# Minibinder designs for NADH-quinone oxidoreductase subunit C

The target is NADH-quinone oxidoreductase subunit C from Neisseriaceae.

Target sequence: MTEQELVRRFHQALTDISALAEAIGELHWKRAFFDKAARTLENESLPFEERLELACEQSHVFGGMGSWNDSPPFSAHEHGLSDEFEKTTSTLYEIRSTAMVHLRWKSGK

Starting binder: NLLTGKQYEMREKFALILAKYFTKYFEKYKDTLSFDEIMKKAIKELFEKHPEVKKYFKDEDEVFKSATEPFKSLYEFMMAQ

Predicted complex (target, then binder):
């Protein structure tokens, strides 16, 4: 996968989960995390590695209490969008993992 | 099913550790071993050095399946260099 393709896939994943966040009424998650990270990837004034690293930091929504996996799954269920939530969340996780291992390799670590 | 937030967090941590071992074995064996063989060596070291990984993955095969896409992508990038 090229660097350009990695950025494209990461941006698409962020755009898709942003639309999901809006559809399930999670506007804070949409604005503070997904849209912010998408704008970072769109900023061609930044070098590739800086865009990717910052977008990974801004989309760090996984974890324990208060994370994307805490209350938003319930919001998705209330809207009949649990399957879309699972798919979209897994897609973001996978592309973030791909980005992070690329950054780790490039930094010599 | 969706993993818990803690499971995502810990799997991400192990992916970064695995990247270190994968890079080491890639540099040593890229001309003689396949991606699968390099990946299996890296995963074996992950389980030996970080046995706590068993709390989050059933076995080495589950790690292999979970890591294939991100690490195959990295492998192709590294081979192109």
């Amino acid at each position: 996968m090229t660097e350009q393709e990695l950025v494209r896939r990461f941006h698409q994943a962020l755009t898709d989960i942003s639309a999901l966040a809006e559809a399930i009424g999670e506007l804070h998650w949409k604005r503070a995390f997904f849209d912010k990270a998408a704008r970072t990837l769109e900023n061609e004034s930044l070098p590739f590695e800086e865009r990717l690293e910052l977008a990974c930091e801004q989309s760090h929504v996984f974890g324990g209490m208060g994370s994307w996996n805490d209350s938003p799954p319930f919001s998705a269920h209330e809207h009949g969008l649990s399957d879309e939530f699972e798919k979209t969340t897994s897609t973001l996780y996978e592309i973030r993992s791909t980005a992070m291992v690329h950054l780790r390799w490039k930094s010599g670590k | 099913n969706l993993l818990t937030g803690k499971q995502y967090e810990m799997r991400e941590k192990f992916a970064l550790i695995l990247a270190k071992y994968f890079t080491k074995y890639f540099e040593k064996y890229k001309d003689t071993l396949s991606f699968d063989e390099i990946m299996k060596k890296a995963i074996k070291e992950l389980f030996e050095k970080h046995p706590e990984v068993k709390k989050y993955f059933k076995d080495e095969d589950e790690v292999f399946k979970s890591a294939t896409e991100p690490f195959k992508s990295l492998y192709e990038f590294m081979m192109a260099q």

All structures and shifts in binding are computed predictions, untested by experiment.

## Design 1

Problem: What does T23->V do in the binder's first helix?

Solution: Predicted binding is about the same, so the start remains the incumbent. T23 rests against target W105. Valine is similar in size, but its placement is uncertain.

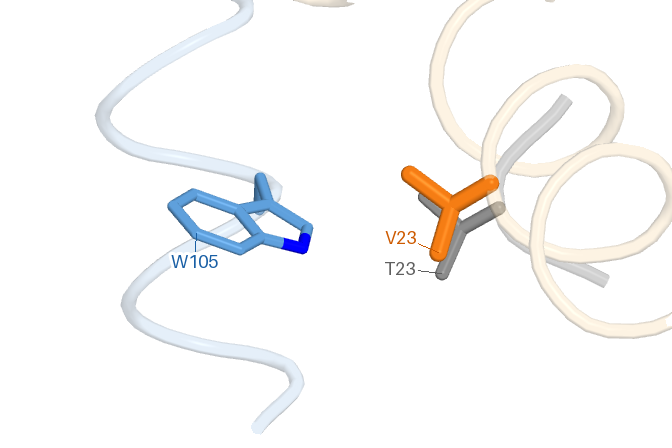
T23->V beside target W105, with the old side chain gray, the new one orange and the target blue. The close-ups each come from a single predicted structure, whose polar contacts are dashed; the discussion ignores those that don't recur across predictions.

## Design 2

Problem: How do G5->V and E12->Q, both in helix 1, fare?

Solution: The design is predicted to bind more weakly. G5 forms a backbone hydrogen bond with target G63, and E12 a salt bridge with target R96. No reliable structure emerges, but crowding or the lost charge could be responsible.

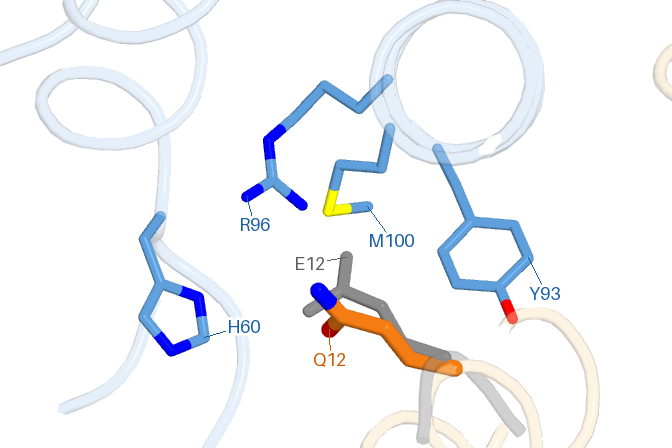
E12->Q near target H60, Y93, R96 and M100.

## Design 3

Problem: What about G5->N with F71->S in helix 4?

Solution: Weaker binding is predicted. Serine may be too small and polar to replace F71 against target V101, or asparagine may disturb the bond to target G63. Neither can be placed confidently.

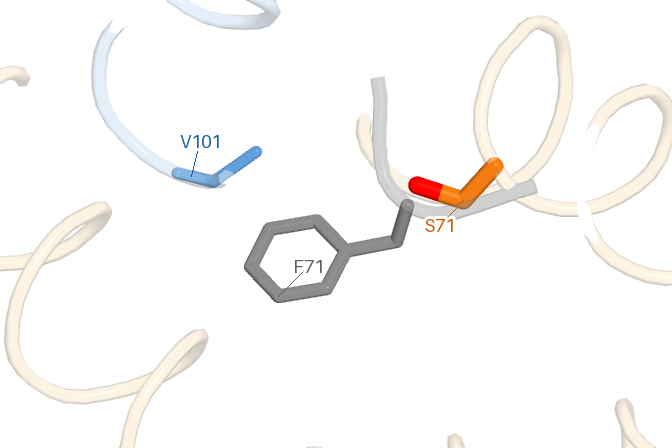
F71->S near target V101, overlaid on the incumbent's pose.

## Design 4

Problem: Does L3->F, in the binder's opening loop, matter?

Solution: Computed binding is essentially unchanged, and the incumbent stays. Both residues only graze target N69, so the ring probably adds little. Binder L2 loses contact with target T89.

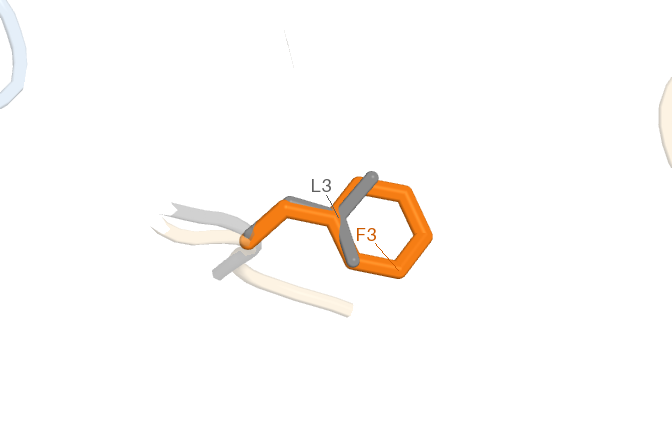
L3->F, with no target residue close enough to show.

## Design 5

Problem: What follows from A19->K in helix 1?

Solution: The binder is expected to hold more weakly. A19 sits against target V101, a nonpolar spot that may not accommodate a long, charged side chain, though the new geometry is unresolved.

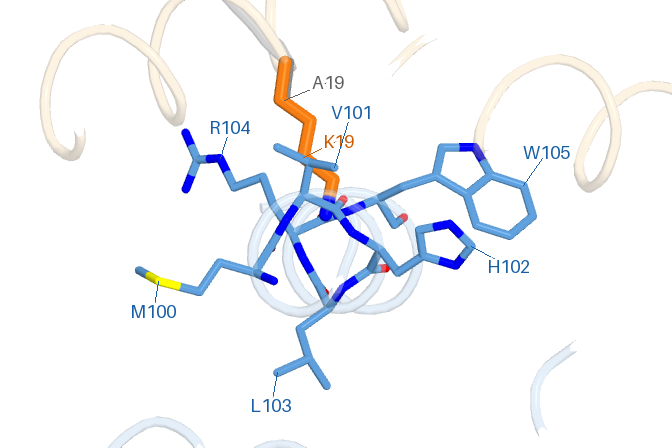
A19->K near target M100 through W105, overlaid on the incumbent's pose.

## Design 6

Problem: How does G5->S combine with S73->T in helix 4?

Solution: This design is predicted to bind more tightly and becomes the incumbent. S5 trades the backbone bond with target G63 for a hydrogen bond to target S67. T73, with its extra methyl, reaches target T98 as well as M1. Binder L3 and E12 also gain hydrogen bonds. Neither change can be credited alone.

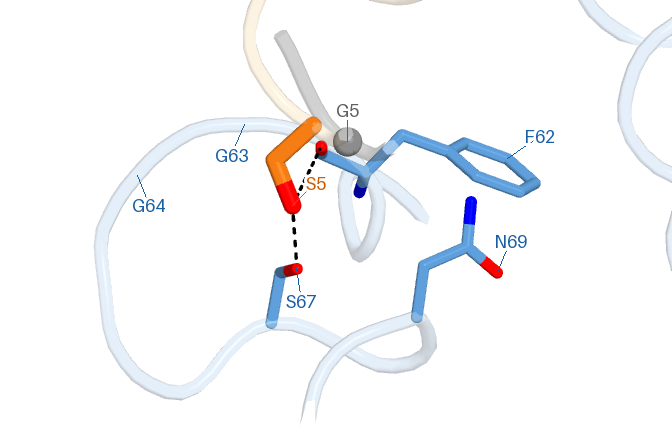
G5->S near target G63, S67 and N69.

## Design 7

Problem: What does E69->L do in helix 4?

Solution: Predicted binding tightens, and L69 is kept. Both side chains lie against target E94, so leucine probably preserves the packing while removing repulsion between two acids.

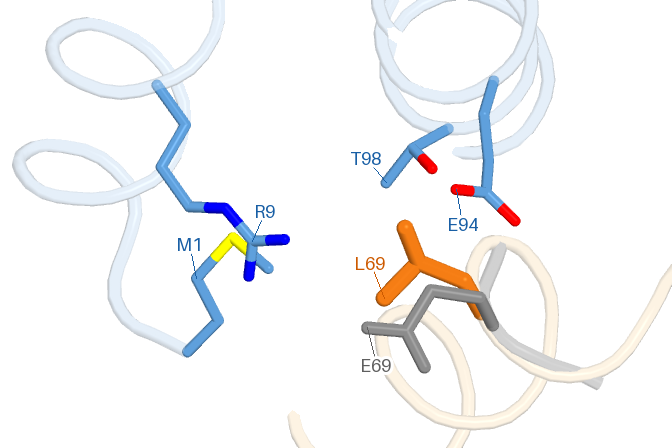
E69->L near target M1, R9, E94 and T98.

## Design 8

Problem: What happens with S5->G and K20->E in helix 1?

Solution: The pair is modelled as binding more tightly, and both carry forward. G5 gives up the bond to target S67, while it and binder K6 regain backbone bonds to target G63. K20 has no steady partner, whereas E20 forms a salt bridge with target R104. Either change could supply the gain.

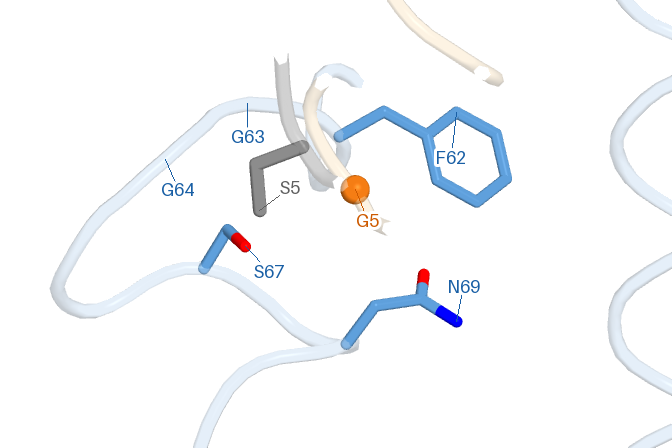
S5->G near target G63, S67 and N69.

## Design 9

Problem: How do E9->L in helix 1 and P70->N in helix 4 fare?

Solution: Far weaker binding is predicted. E9 lies against target F62 and G63, and P70 against target S97 and T98. Losing proline's compact ring may matter, but without a dependable structure the cause stays open.

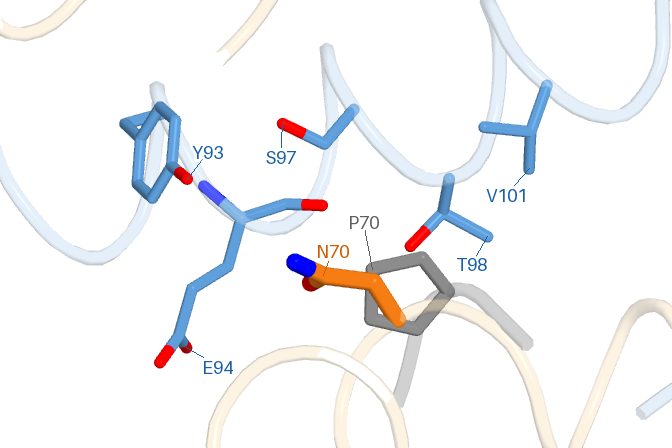
P70->N near target S97, T98 and V101, overlaid on the incumbent's pose.

## Design 10

Problem: What does G5->Q do alone?

Solution: The design is predicted to bind far more weakly. Glutamine hydrogen-bonds to target S67, but both backbone bonds to target G63 vanish, and binder Y8 leaves target T89 and S90. Serine makes a similar trade in design 6, so glutamine's greater bulk is a likely cause.

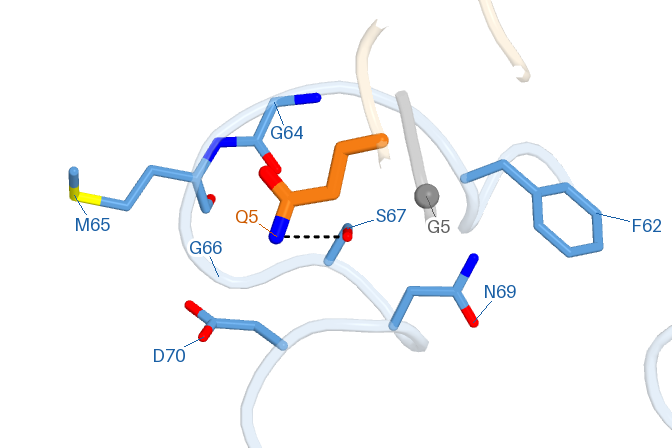
G5->Q near target F62, S67 and N69.

## Design 11

Problem: What comes of reversing a charge with E9->K?

Solution: Modelled binding weakens. Lysine keeps contact with target G63 but not F62, and binder Y8 loses target S90. The reduced packing may explain the result.

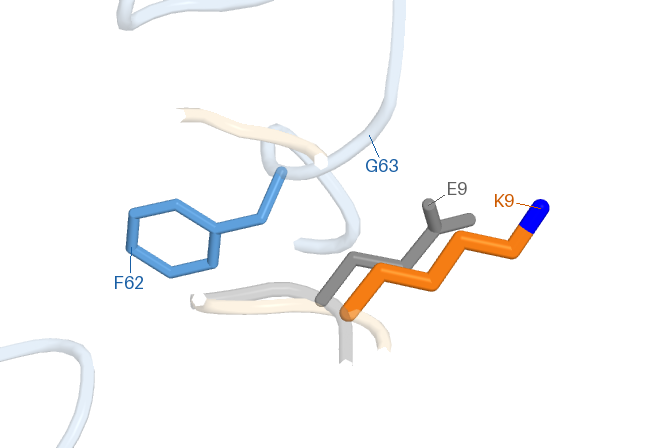
E9->K beside target F62 and G63.

## Design 12

Problem: What about T4->M in the opening loop with L69->W?

Solution: This design is expected to bind much more weakly. Residue 4 only brushes the target either way. W69 touches target I95 as well as E94, but binder L2 loses target P73, F85 and E86. One or both larger residues may displace the binder's loop.

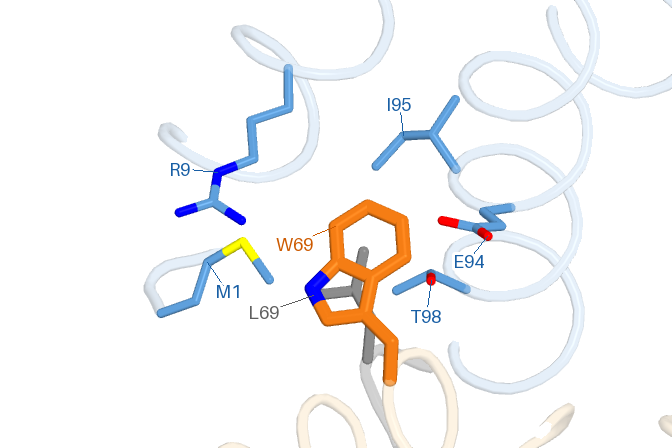
L69->W near target E94, I95 and T98.

## Design 13

Problem: How do L16->K in helix 1 and L74->F in helix 4 compare with the incumbent?

Solution: Predicted binding is far weaker. L16 nestles against target M100 and R104, and L74 against target W105. Lysine might repel R104, or phenylalanine might crowd W105, but the variant's arrangement is uncertain.

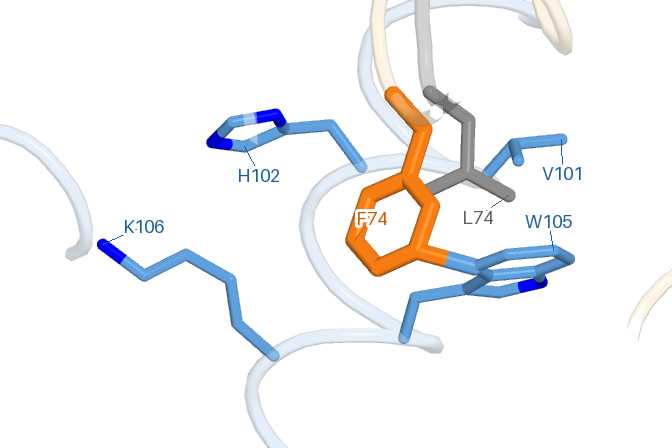
L74->F near target V101, H102, W105 and K106.

## Design 14

Problem: What do T73->V and, at the binder's tail, Q81->A do?

Solution: The design is computed to bind more weakly. Residue 73 still meets target M1 and T98, and residue 81 target W105. Binder E9 loses target F62, and binder Y8 swaps packing on target S90 for a hydrogen bond. These shifts offer no clear explanation.

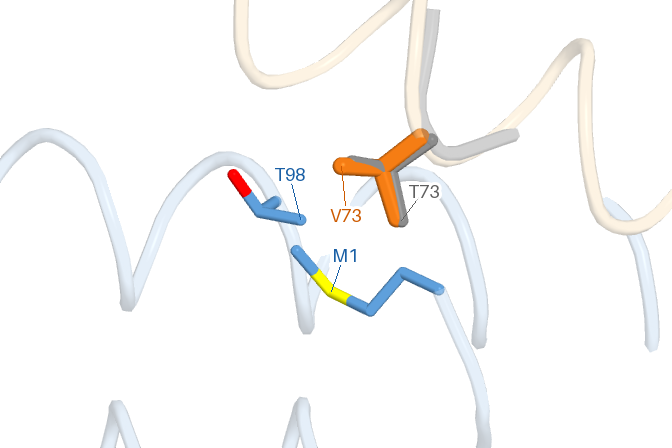
T73->V beside target M1 and T98.

## Design 15

Problem: What is the effect of F71->M in helix 4?

Solution: The design is predicted to bind far more tightly and becomes the incumbent. Both residues touch target V101, but binder P70 now reaches it too, and binder S66 hydrogen-bonds to target Y93. Slimmer, flexible methionine may let the helix settle closer.

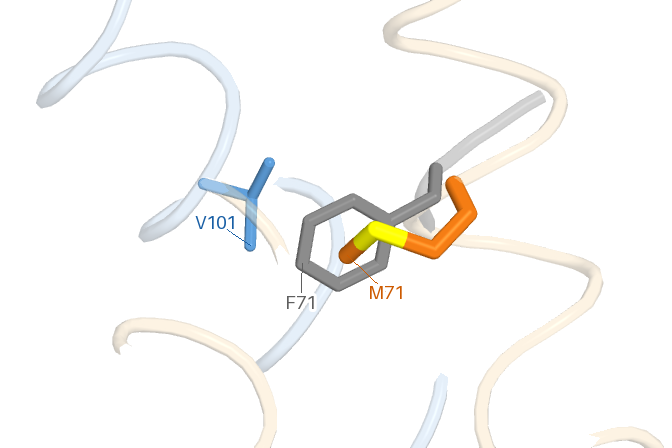
F71->M beside target V101.

## Design 16

Problem: How do E9->F and E12->W in helix 1 fare?

Solution: Much weaker binding is predicted, so the incumbent stands. F9 loses target F62 and G63. W12 packs broadly and hydrogen-bonds to target S97, but the salt bridge to target R96 disappears, as does binder S66's bond to target Y93. The added contacts apparently cannot offset these losses.

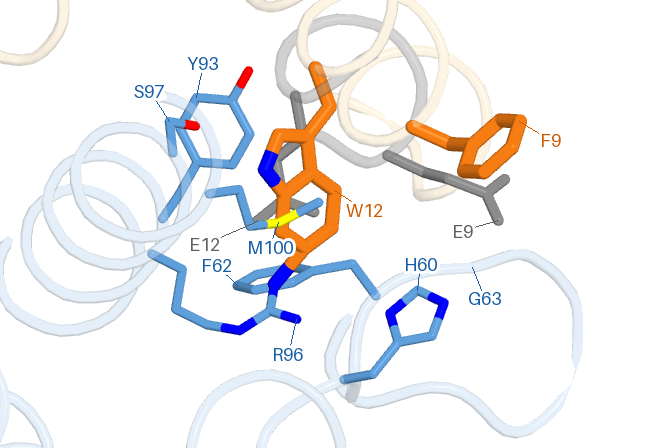
E12->W and E9->F near target F62, G63, Y93, R96 and S97.

## What does this target want?

The best design carries K20->E, E69->L, F71->M and S73->T, and is predicted to bind far more tightly than the start, with a confidently modelled interface.

Final binder: NLLTGKQYEMREKFALILAEYFTKYFEKYKDTLSFDEIMKKAIKELFEKHPEVKKYFKDEDEVFKSATLPMKTLYEFMMAQ

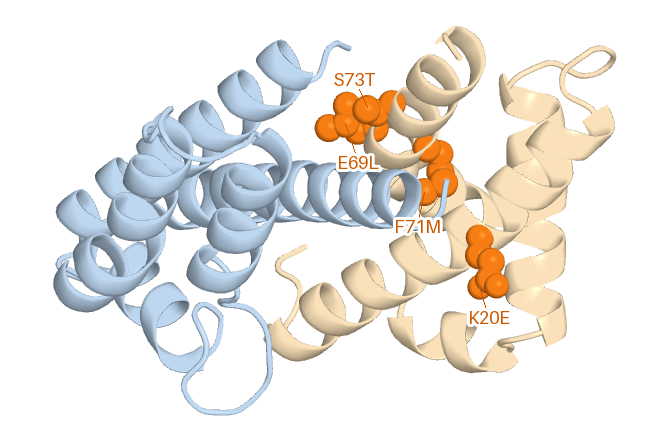
The final complex, with the target pale blue, the binder pale orange and side chains that differ from the start as orange spheres.

Along the binder's opening loop and helix 1, the predictions favor L2 against target P73 and F85, glycine at 5 for backbone bonding to target G63, and Y8 and E9 against target F62. They also favor acidic E12 opposite target R96, and nonpolar L16 and small A19 by target V101. Binder E20 is less certain, since it is never tried alone and its salt bridge is absent from the final model.

In helix 4, they favor uncharged leucine at 69 beside target E94, flexible methionine at 71 on target V101, and compact P70 and T73 against target T98. Hydrophobic binder residues L74, F77 and M78 cover target W105.

Single changes argue against glutamine at binder position 5 and lysine at 9 or 19. Paired changes suggest, less firmly, avoiding lysine at 16 and large aromatics at 9, 12, 69 and 74.